# A helical minibinder against a Paenibacillus larvae amidase

The surface that the binder covered was mostly helical, with nonpolar side chains lying among polar and charged ones and a stretch of loop alongside. It belonged to N-acetylmuramoyl-L-alanine amidase from Paenibacillus larvae, and the sequence used may represent a single domain.

Target sequence: MPSFIERIKQAYSEGEEVDMNRTLQLEDWQWKQLYDNMGKAWNAGKFTDWNWMVKIENRCLTVDELAWLNNHILASSL

Starting binder, 83 residues: SNLLDALLFILSLITVAGAEAQEKKEEDPEEAELLEKTIKKLLKIQEEAEKEAEKIDPNDEKATKKFSKKYAKKGQKVAEEAN

Computed backbone of the complex, before any changes:
């Protein structure tokens, strides 16, 4: 089964090029929830670089970076 | 467009819930089971969102924003029920 990232790229890029380096376009409540959610992963020791939390707090996390964090947390939990 | 962003947001809810469920499996198996039921609901929402995203023109900013609000909110509501 293709990875989540590959499936997303396929569904999205068939009509145009996907810019994975762009800043996430989330609503205010989504940024706040993402911060709280990733804080849980941090407290569980799933990543060790606090700069990820700083990027979320400053709302400059990119599409690529969120995809990476999701995969990293999953891999750390196996 | 917001399609990918919404899907990644919902995936983050799933991924963190999975990490929590694994962590609590030995200490609090009832909470771990609740989290796993939540993950199943979120996976179904993710599947529905992926199918709907195939029908949306990613260059249509109004449609993609409406999609993002709908599915990100559905995912968040389910995640809040687990807490």
């Amino acid at each position: 089964m293709p990875s989540f990232i590959e499936r997303i790229k396929q569904a999205y890029s068939e009509g145009e090029e996907v810019d994975m380096n762009r800043t996430l376009q989330l609503e205010d409540w989504q940024w706040k929830q993402l911060y709280d959610n990733m804080g849980k992963a941090w407290n569980a020791g799933k990543f060790t670089d606090w700069n990820w939390m700083v990027k979320i707090e400053n709302r400059c996390l990119t599409v690529d970076e969120l995809a990476w964090l999701n995969n990293h947390i999953l891999a750390s939990s196996l | 467009s917001n399609l990918l962003d919404a899907l990644l947001f919902i995936l983050s809810l799933i991924t963190v819930a999975g990490a929590e469920a694994q962590e609590k499996k030995e200490e609090d198996p009832e909470e771990a089971e609740l989290l796993e039921k939540t993950i199943k609901k979120l996976l179904k929402i993710q599947e529905e969102a992926e199918k709907e995203a195939e029908k949306i023109d990613p260059n249509d900013e109004k449609a993609t924003k409406k999609f993002s609000k709908k599915y990100a909110k559905k995912g968040q509501k389910v995640a809040e029920e687990a807490n």

The binder's first helix made most of the contacts, with additions from the second and third. Each variant carried one substitution and was compared with the parent sequence, the best design up to that point. All structures were computed, and the effect of each substitution was judged from those predictions rather than measured.

## The second helix and the amino terminus

Binder E50, in the second helix, formed a salt bridge with target R7. When E50I replaced it, predicted affinity fell. The isoleucine packed against target F4 instead, which apparently did not make up for losing the contact with the arginine.

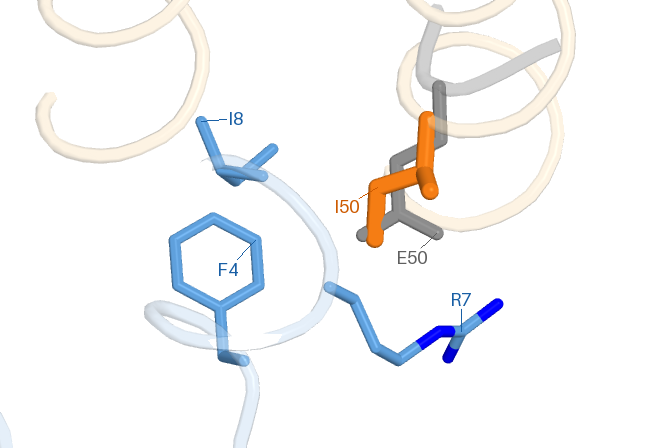
E50I beside target F4, R7 and I8, with the old side chain in gray, the new one in orange and target residues in blue. In every panel, a dashed line is a polar contact in that particular model; some don't hold up in repeat predictions, and the text doesn't count them.

N2P altered the binder's amino-terminal loop, where the asparagine only grazed target Q25. The variant ranked about the same, and the parent sequence was kept. Proline made equally little contact with Q25, suggesting that this position contributed little.

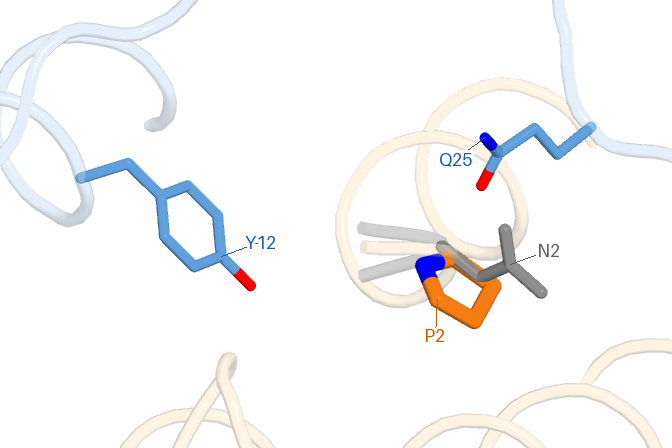
N2P with target Y12 and Q25.

## The first helix and the loop beyond it

A6Y put a large aromatic side chain where the binder's alanine had no lasting target contact. Predicted affinity rose, and this variant became the parent sequence. The tyrosine lay against target L26 and Q30, probably covering surface that alanine was too short to reach. Binder F9 also gained contact with target L34, and binder L13 with target Q33 and N37, although some contacts elsewhere lapsed.

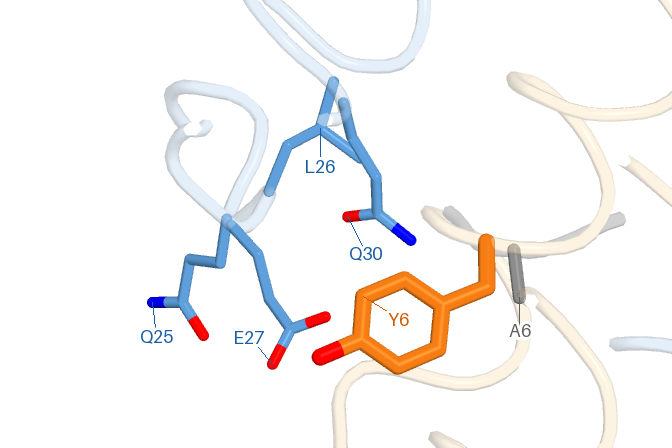
A6Y with target Q25, L26, E27 and Q30.

Binder D5 formed a salt bridge with target R22, packed against L24 and Q25, and hydrogen-bonded to the Q25 backbone. D5P ranked far worse. The complex could not be placed with confidence, so the proline's contacts were unknown. Losing the carboxylate was a likely cause, and proline may also have distorted the helix.

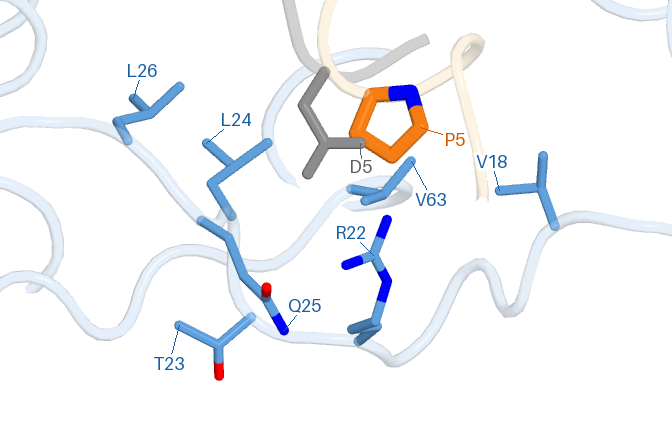
D5P with target residues including R22, L24, Q25 and V63.

P29E changed a binder loop residue that made no consistent contact with the target. Predicted affinity fell. The glutamate made none either, but binder Y6 lost target L26, and binder L13 lost target Q33 and N37, while other contacts formed. Proline may have helped hold the binder's shape, though no direct contact explained the result.

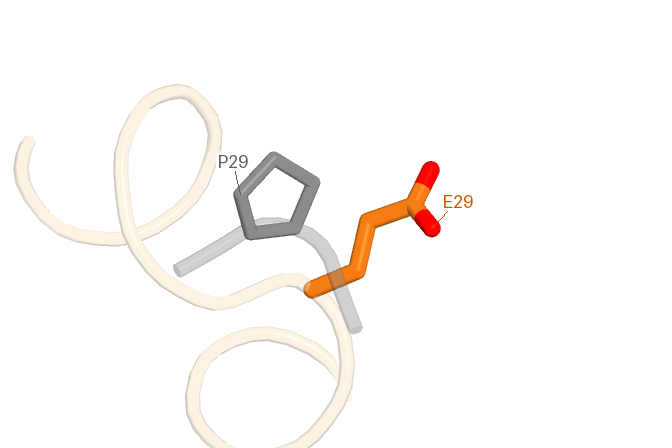
P29E with the old binder laid onto the new pose and no target residue near enough to draw.

Binder S12 shared a hydrogen bond with target N37 that involved the backbone. Lengthening it with S12Q gave a variant that ranked worse. Glutamine reached target L34, M38 and L66, and the hydrogen bond disappeared. Placing a polar amide among these nonpolar side chains probably cost more than the added packing returned.

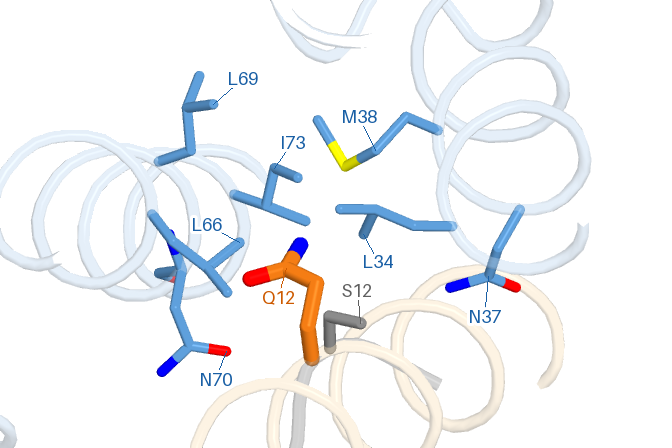
S12Q with target residues including L34, N37, M38 and L66.

F9N removed a binder ring that rested against target W29, Q30, Q33 and L34. Predicted affinity was essentially unchanged, and the parent sequence stayed. Asparagine packed against target L26 instead, while binder L13 and Q76 lost interactions with target Q33. The new packing may have compensated in part, but the contacts did not readily explain this tolerance.

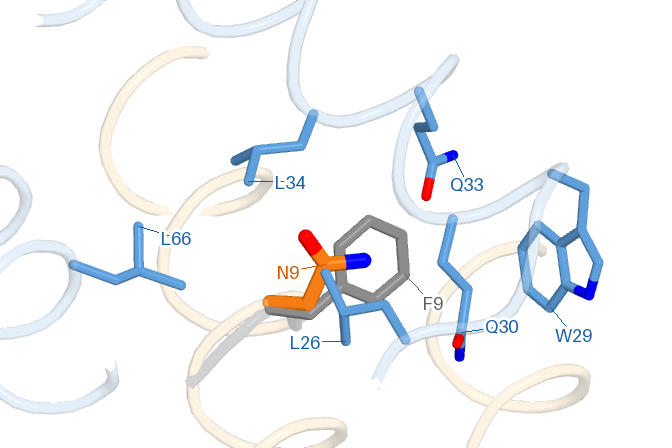
F9N with target L26, W29, Q30, Q33, L34 and L66.

## The third helix

Binder K65 lay against target E27 and formed a salt bridge with it. With K65P, predicted affinity fell sharply. Proline had no stable target contact, and the hydrogen bond from binder S68 to target Q30 vanished, as did the packing of binder K69 on target W29. Proline lacks both the charge and a backbone amide hydrogen, so it probably removed the ion pair and disturbed the helix together.

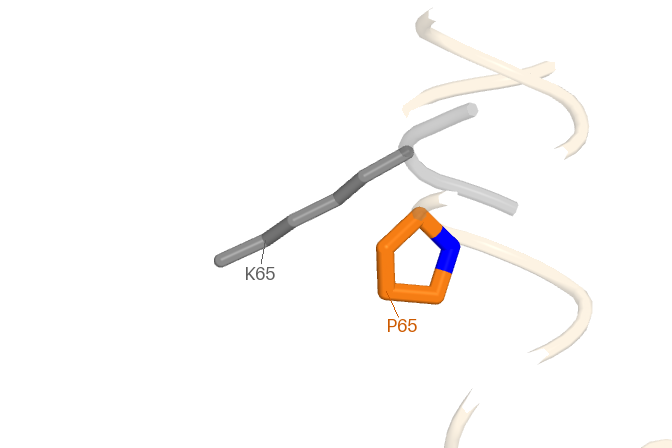
K65P with the old binder laid onto the new pose and no target residue within drawing range.

One turn along, binder S68 hydrogen-bonded to target Q30. The S68I variant ranked far worse. Isoleucine, whose side chain cannot make that bond, scarcely met Q30, and binder K65 and K69 lost their contacts with target E27 and W29. A bulky, branched side chain may have kept this helix from seating closely.

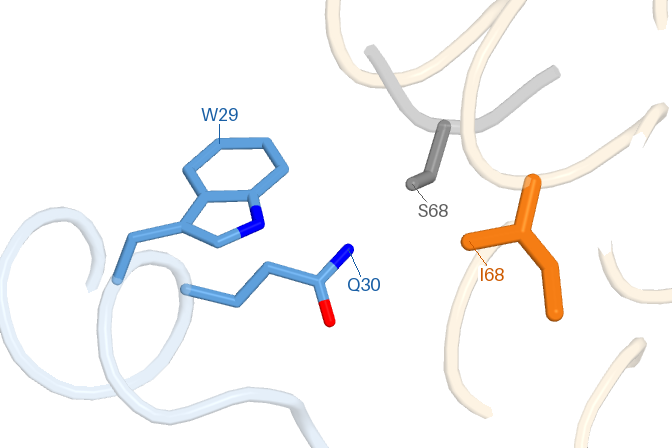
S68I with target W29 and Q30.

## Outer contacts of the first and third helices

Late in the first helix, binder Q22 only brushed target S77. Q22L raised predicted affinity and was carried forward with A6Y as the new parent sequence. Leucine packed against S77, and binder T15 regained contact with target N70, while binder E20 lost target K40. A nonpolar side chain that favors helices plausibly settled this end of the interface.

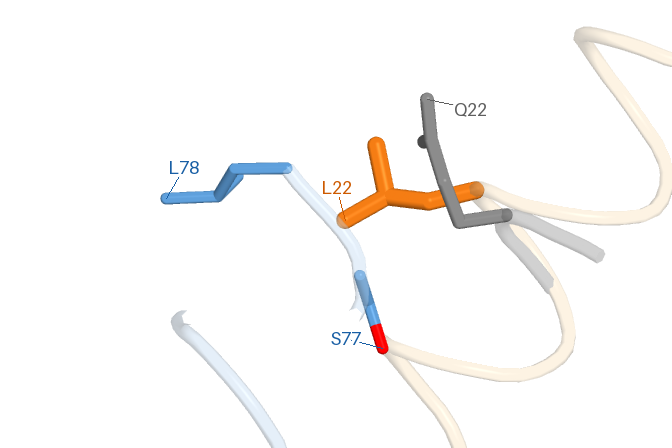
Q22L with target S77 and L78.

S68N offered a larger polar group in place of the binder serine that bonded to target Q30. It ranked worse. Asparagine kept a hydrogen bond to Q30, but contacts shifted elsewhere: binder F9 lost target L34, and binder L13 lost target Q33 and N37. Together with S68I, this suggested that small size mattered here as well as hydrogen bonding.

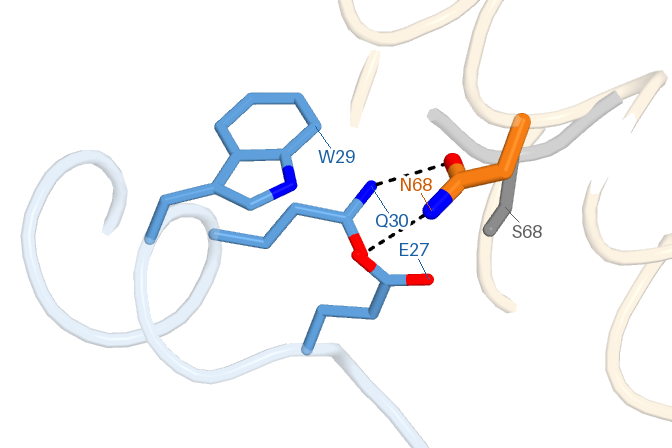
S68N with target E27, W29 and Q30, the old binder laid onto the new pose.

## Along the first and second helices

Binder T15 packed against target N70, I73 and L74. After T15Y, predicted affinity held about level, so threonine was retained. Tyrosine still touched N70 and L74 but no longer I73. The site seemed to have room for a ring without rewarding it.

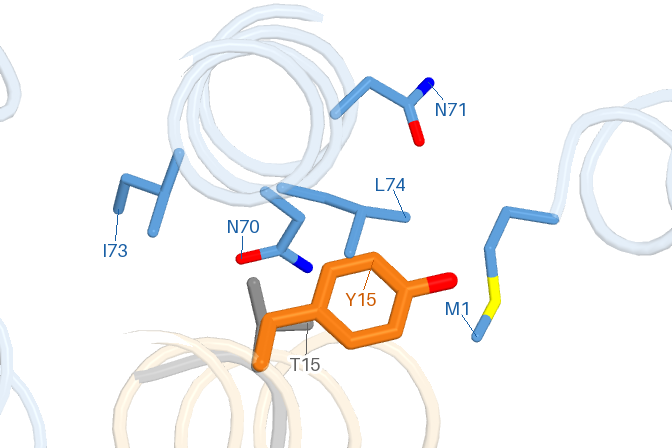
T15Y with target residues including N70, I73 and L74.

E50F exchanged the binder glutamate paired with target R7 for an aromatic residue. This variant ranked alongside the parent sequence and was not adopted. Phenylalanine packed against R7, possibly through the attraction between an aromatic face and a cation. Comparison with E50I, made on an earlier parent sequence, suggested that engaging R7 mattered more than the salt bridge itself.

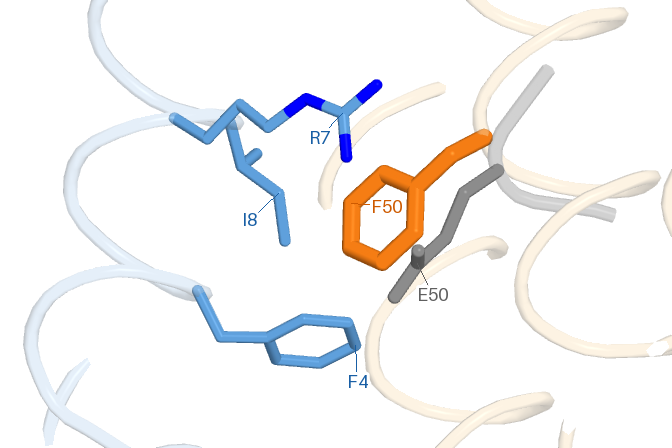
E50F with target F4, R7 and I8.

Binder E54, further along the second helix, had no persistent target contact. E54Y brought a large fall in predicted affinity. The tyrosine reached target A11 and binder Q46 met target F4, but binder K65 and K69 came away from target E27 and W29. The new contact may have shifted the binder at the expense of its third helix.

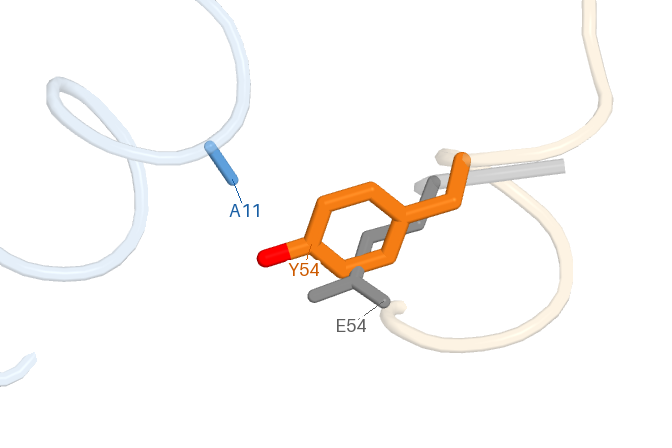
E54Y with target A11, the old binder laid onto the new pose.

F9A cut the binder's phenylalanine, which contacted target W29, Q30, Q33 and L34, back to a methyl group. It ranked far worse. Alanine made only glancing contact with target L26 and L66, and binder K69 lost target W29. Since asparagine had been tolerated on an earlier parent sequence, the position seemed to need enough bulk to pack, though not necessarily a ring.

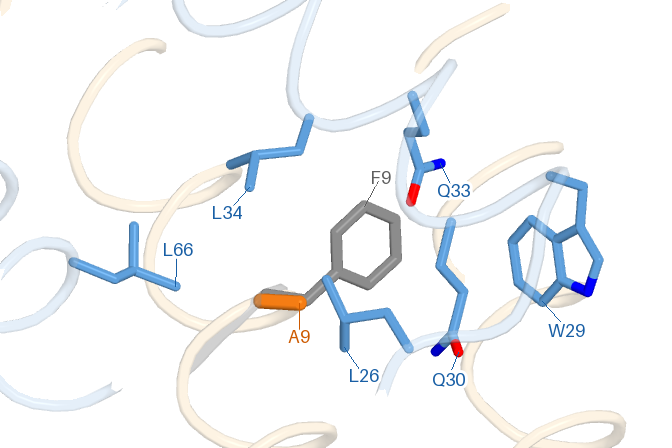
F9A with target L26, W29, Q30, Q33, L34 and L66.

D5H replaced the binder aspartate that paired with target R22 and contacted L24 and Q25. Predicted affinity dropped steeply. Histidine preserved the packing and the hydrogen bond to the Q25 backbone, and it touched target V63, which binder L4 lost. The salt bridge was gone, however. Taken with D5P, this pointed to the negative charge as the likely requirement.

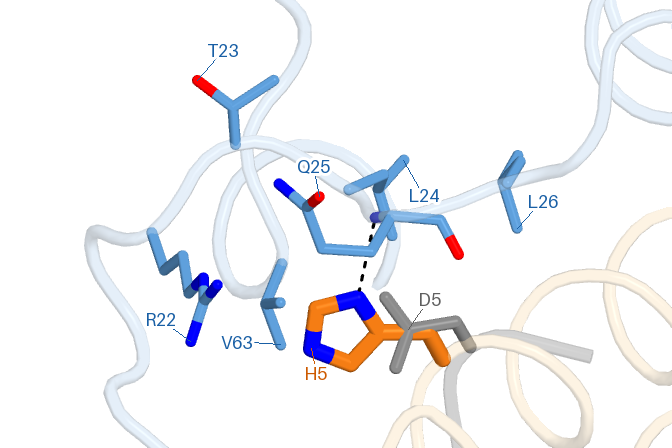
D5H with target residues including R22, L24, Q25 and V63.

Binder L7 had no regular target contact in the parent sequence. Enlarging it with L7W produced a variant that ranked far worse. Tryptophan packed against target I5 and I8, but binder Y6, L11 and K65 lost their contacts with target L26, F4 and E27, respectively. The large ring may have acted as a wedge, displacing established contacts.

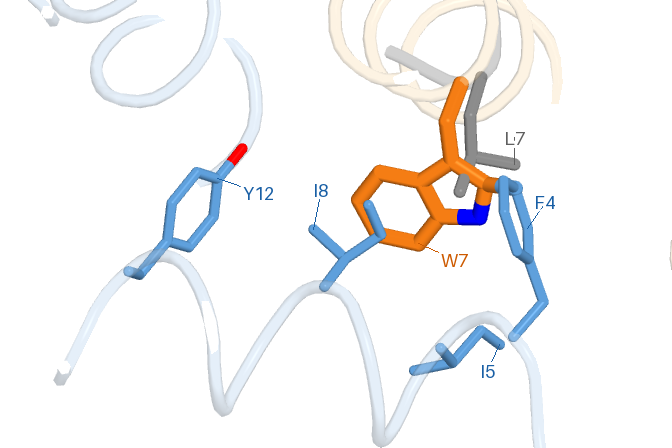
L7W with target F4, I5, I8 and Y12.

## The whole interface

The best design overall combined A6Y and Q22L. It ranked far better than the starting binder, and its interface was predicted with confidence.

Final binder: SNLLDYLLFILSLITVAGAEALEKKEEDPEEAELLEKTIKKLLKIQEEAEKEAEKIDPNDEKATKKFSKKYAKKGQKVAEEAN

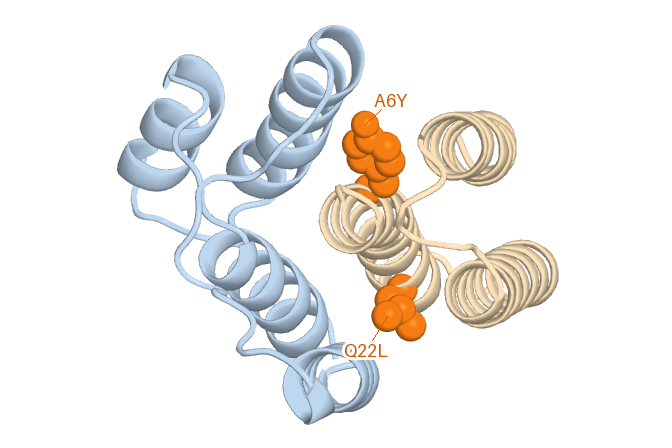
The final complex, with the target in pale blue, the binder in pale orange and the side chains that differ from the start as orange spheres.

The predictions favored a first helix with a nonpolar face and a charged anchor. Binder L4, L8 and L11, which were never varied, covered target F4, I8, V63, L66 and A67. The anchor was the acidic side chain at binder position 5, facing target R22. Position 6 favored tyrosine against target L26 and Q30, and position 22 favored leucine against target S77. Position 9 appeared to need more bulk than alanine, while position 12 preferred serine to glutamine beside target N37.

On the other helices, the predictions favored a side chain at binder position 50 that engaged target R7, whether acidic or aromatic. They also favored keeping lysine at 65 opposite target E27 and a small hydrogen-bonding residue at 68 beside target Q30. They argued against proline at helical positions 5 and 65, replacing the loop proline at 29 with glutamate, and large aromatics at 7 and 54, where new contacts came at the cost of those already holding the modelled interface together.